A minibinder against a FLYWCH-type domain-containing protein

The surface covered by the binder was a largely helical patch of a FLYWCH-type domain-containing protein from Rotaria socialis. Valine, leucine and tyrosine side chains gave it a nonpolar stretch, bordered by threonines, an asparagine and glutamates. All structures and binding outcomes described here were computed, not measured.

The target sequence, possibly a single domain of the protein, was: MAAAGASSEDETQSKSPTISFINSQKGKQLLIANEYTFKLNKATTTTKYWKCVVNSCSAKIHTDVNGHLALNIQENVKCNPLECATTYMNVGETYRELKDYTTALTYYQKGLKIREEKLAKNHPDLAVIYHNMSKLYFSTQKYSMAMKYVQQTVEIGQEKLSSTHPHLVEYRETFEKIRKKQ

The 66-residue starting binder was: GESEEERVRRRFRRILESYLPSIDREHIMALYREFERESTKPGVTVREIREVQLKVLFKILPLLSQ

The binder's third helix made most of the contacts. Its R47 and R50 lay against target L98, and R50 formed a salt bridge with target E97. Further along, L54 met target T94, Y95 and L98; L57 met N90 and V91; F58 met V91, Y95 and Y107; L61 met T87 and Y88; and L64 met E83 and C84. Outside this helix, binder I15 touched target N90, while binder Y19 and S22 hydrogen-bonded to target T87 and E83, respectively. Each step was built on and compared with the template, the best design up to that point.

The first step was L57S, and its predicted effect was to weaken binding. The leucine in the third helix had rested against target N90 and V91, whereas serine only grazed T87 and V91, and the binder settled differently. A small polar side chain probably could not replace the nonpolar cover that leucine gave V91. The change was dropped.

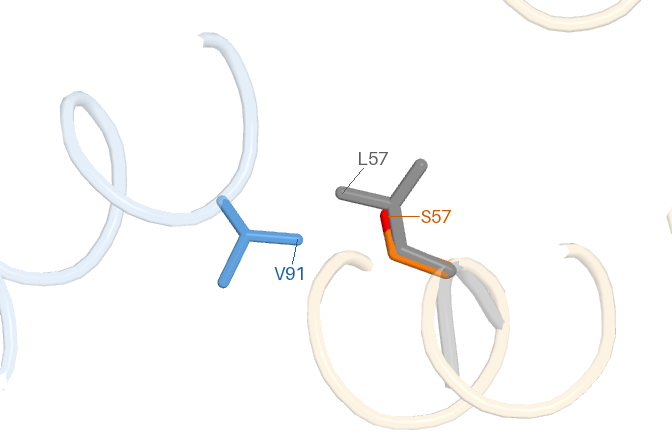
L57S is shown near target V91, with the old side chain in gray, the new one in orange and target residues in blue. In every panel, a dashed line is a polar contact in that particular model; the text goes by what most predictions agree on, which may be fewer bonds.

When introduced together, E26S+R47Y+L54F greatly impaired predicted binding and were discarded. No reliable placement of the binder emerged. E26, in the second helix, had made no lasting contact, but R47 and L54 had both touched target L98. Larger aromatic rings may have fitted poorly there, although the changes could not be judged separately.

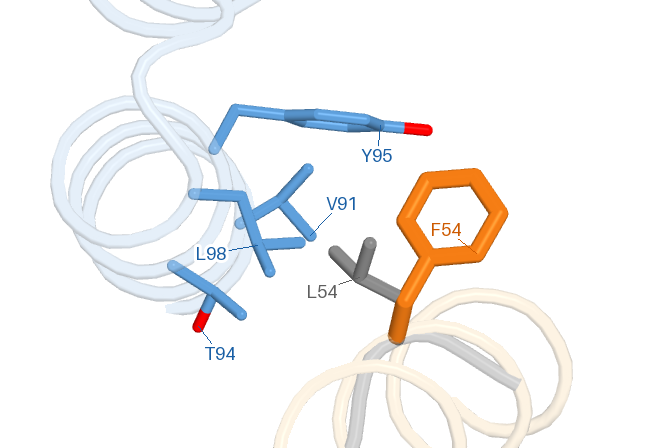
L54F is overlaid on the earlier complex beside target V91, T94, Y95 and L98.

With E34R, the binder was predicted to be on par with the template, which was retained. Neither side chain at this second-helix position engaged the target steadily, which may explain why reversing the charge mattered so little. Binder L54 lost its contact with target L98 at no evident cost.

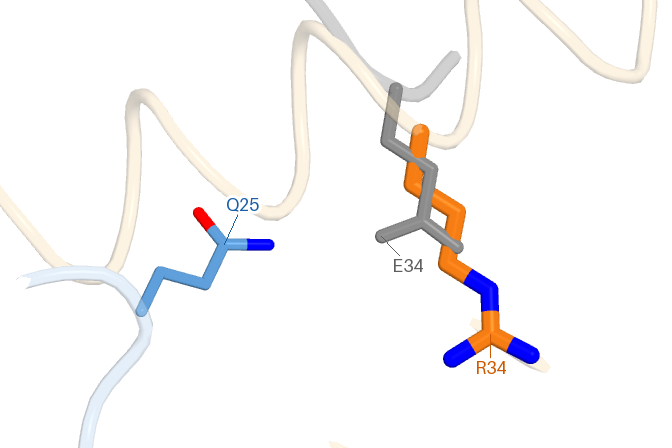
E34R is shown with target Q25.

Our calculations indicated that I60M was about neutral toward complex formation, and it was not adopted. The isoleucine, although in the third helix, had only brushed target T87. Methionine made no persistent contact, and the binder moved. Position 60 thus appeared peripheral to the interface.

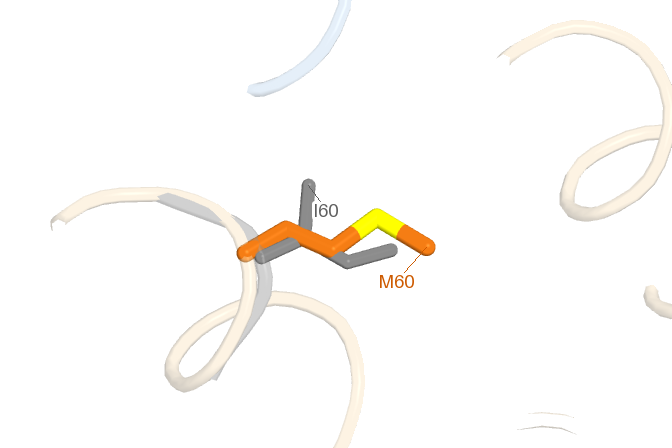
I60M is shown with no target residue close enough to draw.

The predicted effect of Y19V+E34D+L54V was to weaken binding greatly, so the template stood. In the first helix, valine lacked the reach and hydroxyl of Y19, losing the hydrogen bond to target T87 and only skimming E83 and T87. V54 still met target T94 and Y95 but not L98, and position 34 remained out of contact in the repositioned binder. Since the L98 contact had also vanished harmlessly with E34R, the missing tyrosine was a plausible cause, though not an isolated one.

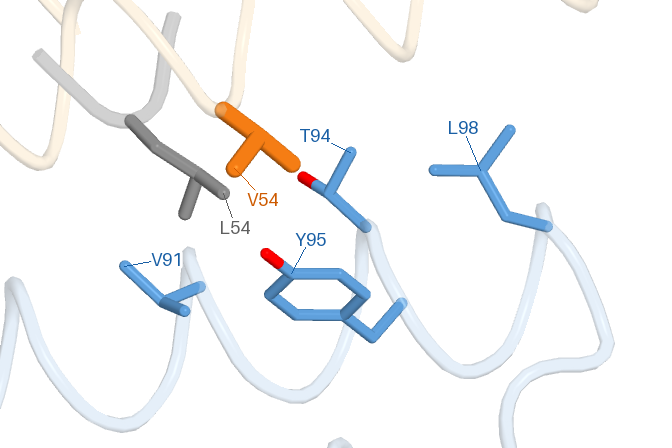
L54V is shown among target V91, T94, Y95 and L98.

In combination, F58N+I60L+Q66E severely impaired modelled binding and were rejected. F58 had lain against target V91, Y95 and Y107, but asparagine kept only a faint touch on Y95. L60 and the terminal E66 lost the marginal contacts of their predecessors, with target T87 and C57. The binder moved, bringing its L64 against target T87. Removing an aromatic ring from nonpolar surroundings seemed the likeliest source of the loss.

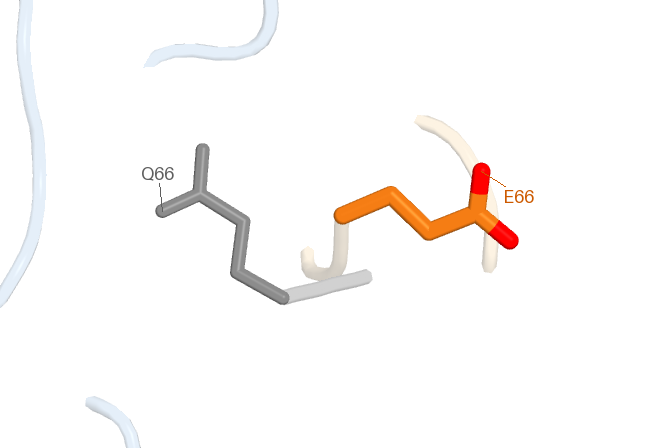
Q66E is shown with no target residue within drawing distance.

The binder carrying R11H+Y19H+A30L was expected to be far looser than the template and was set aside. Positions 11 and 30, in the first and second helices, made no steady contact before or after. H19, like valine earlier, merely grazed target E83 and T87, and the binder's placement changed. Histidine can form hydrogen bonds, but it may have been too short to reproduce the one from tyrosine to T87.

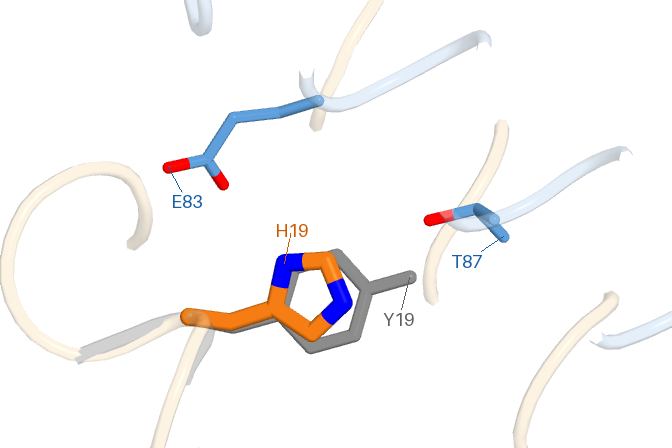
Y19H is shown beside target E83 and T87.

Calculations indicated that R50N+F58K+L61E strongly disfavored complex formation, and the template was kept. The variant had no dependable bound structure. These changes removed the arginine that paired with target E97 and put charges where F58 and L61 had covered target V91, Y95, Y107, T87 and Y88. Burying a charge without a partner is generally costly, which could account for the result.

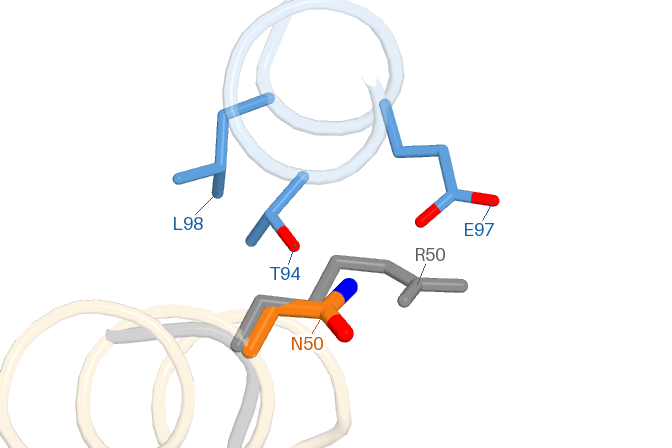
R50N is overlaid on the earlier complex near target T94, E97 and L98.

The computed effect of A30M was that binding became neither stronger nor weaker, and the change was not kept. The binder adjusted its position, but methionine, like alanine, found no stable contact. Extra nonpolar bulk on this part of the second helix apparently had little to act on.

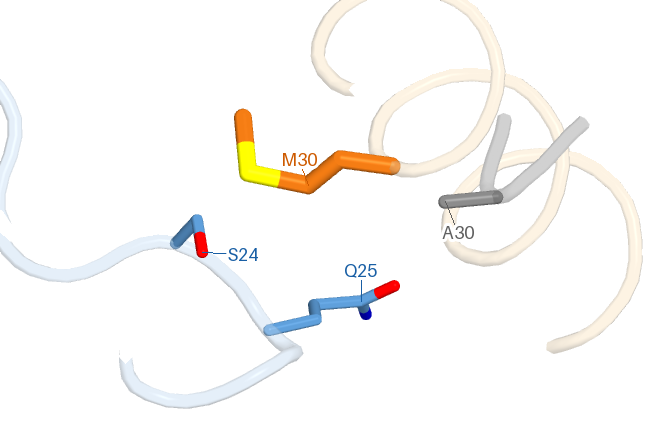
A30M is shown with target S24 and Q25.

Introducing I15F+Q53R+L61P impaired predicted binding, and none was carried forward. F15 preserved the contact with target N90. R53, replacing a glutamine that had just reached target T94, hydrogen-bonded to it and formed a salt bridge with E97. However, P61 left target T87 and Y88 for target V53 and V54. In the altered arrangement, binder I23 met target V54 and N55 and binder D24 met target K39, while binder L64 lost target E83. Proline may have distorted the third helix, and the new contacts evidently did not compensate.

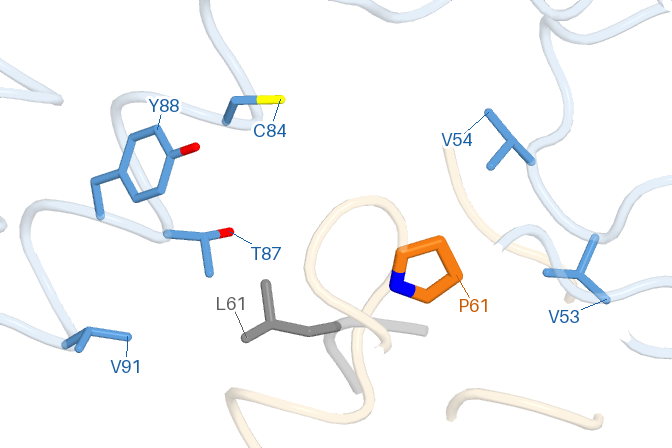
L61P is shown with target V53, V54, C84, T87, Y88 and V91.

With P21G, the binder was predicted to be tighter, and this variant became the template. Position 21 lay in the loop after the first helix and had no steady target contact in either form. The binder moved, and its L54 lost target L98, so the contacts did not explain the gain. Glycine may have given the loop freedom to adopt a more suitable shape.

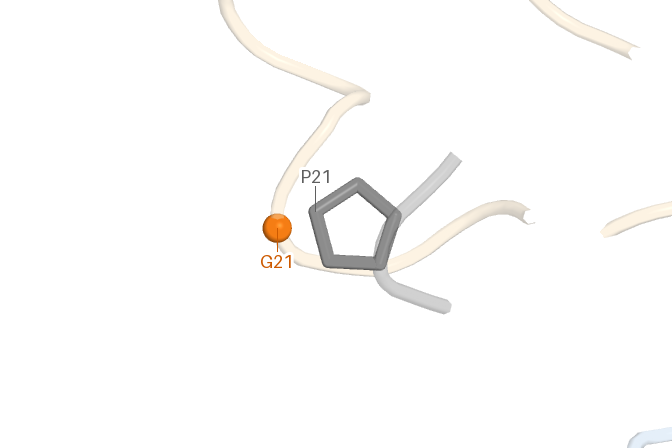
P21G is shown with no target residue near enough to draw.

Our calculations indicated that I23P+R50Y+P62R favored complex formation, and all three joined P21G in the template. Y50 gave up the salt bridge but still lay against target E97 and L98, and now reached T94. As the binder resettled, its Q53 came against target T94 and hydrogen-bonded to it, while its S22 lost target E83. Neither loop position 23 nor third-helix position 62 made steady contact before or after. Broader coverage around T94 may have helped, as may removing a proline from a helix, but no change could be credited alone.

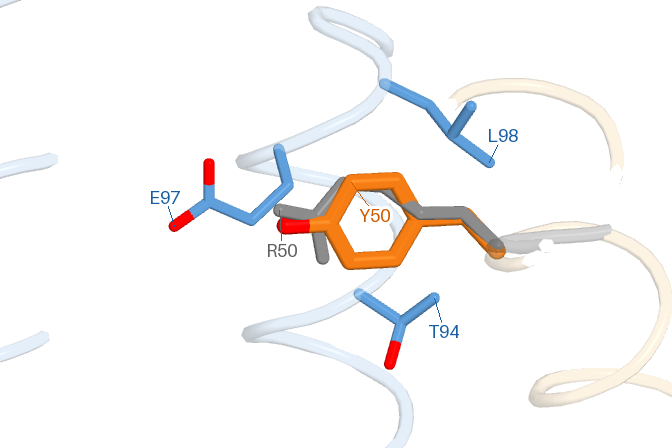
R50Y is shown beside target T94, E97 and L98.

The expected effect of P23G+Y50I+L57D was to weaken binding sharply, leaving the template as it was. Position 23 stayed out of contact, and I50 kept target E97 and L98 but lost T94. D57 hydrogen-bonded to target T94 and lost N90, while its charge sat beside nonpolar V91. With the binder displaced, its R11 gained a salt bridge to target E97, but its L54 and L64 lost target V91 and C84, respectively. Together with L57S, this suggested that position 57 suited a nonpolar side chain.

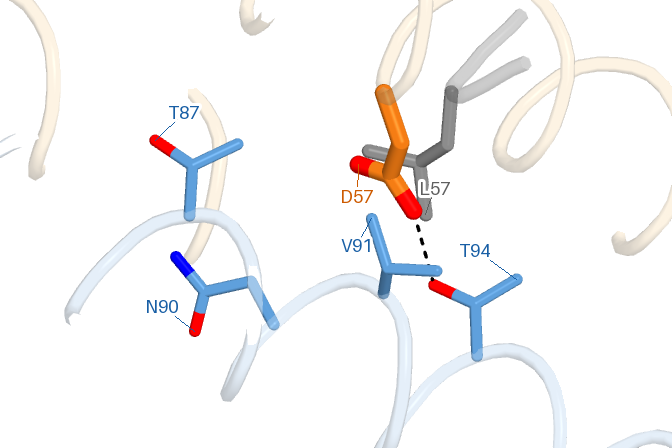
L57D is shown among target T87, N90, V91 and T94.

When introduced into the template, R11H+D24N+R62P impaired predicted binding and were not retained. Position 11 and loop position 24 had no lasting contact in either form. The binder sat differently, with P62 touching target E35 where arginine had made no steady contact. Restoring proline might have strained the third helix, but the contacts offered no clear explanation.

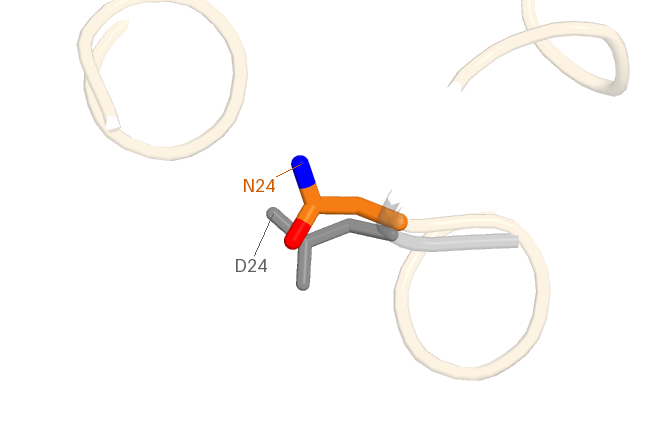
D24N is shown with no target residue close enough to include.

With E26K, the binder was expected to be on par with the template, and the change was not adopted. Neither glutamate nor lysine engaged the target steadily. As at position 34, a charge reversal in the second helix seemed to matter little.

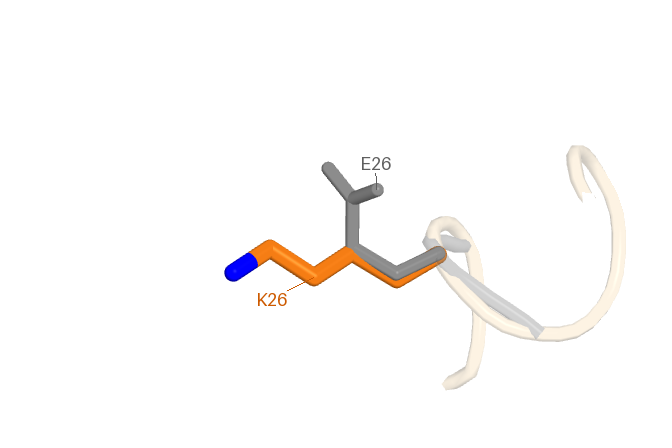
E26K is shown with no target residue in drawing range.

The best design overall carried P21G+I23P+R50Y+P62R. It was predicted to bind better than the starting binder, and its interface was modelled with confidence.

Its sequence was: GESEEERVRRRFRRILESYLGSPDREHIMALYREFERESTKPGVTVREIYEVQLKVLFKILRLLSQ

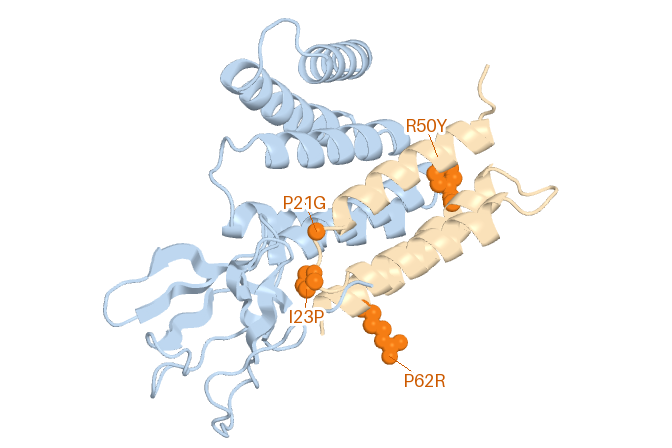
The whole final complex is shown with the target in pale blue, the binder in pale orange and the side chains that differ from the start as orange spheres.

For this target, the predictions favored a helix presenting nonpolar side chains to the stretch from E83 to L98: leucines at binder positions 54, 57, 61 and 64, and phenylalanine at 58 against target V91, Y95 and Y107. Only position 57 among these was tested alone. At one end, the favored design placed R47 and Y50 against target L98 and hydrogen-bonded Q53 to target T94, with no need for a salt bridge to E97. From the first helix, I15 met target N90, while Y19 lay against E83 and hydrogen-bonded to T87 and N90. Glycine was preferred to proline at loop position 21, whereas single changes at 26, 30, 34 and 60 made little predicted difference. The predictions argued against polar or charged replacements in the nonpolar row and, on the evidence of combined changes, against resizing L54, shortening Y19 or placing proline at 61 or 62.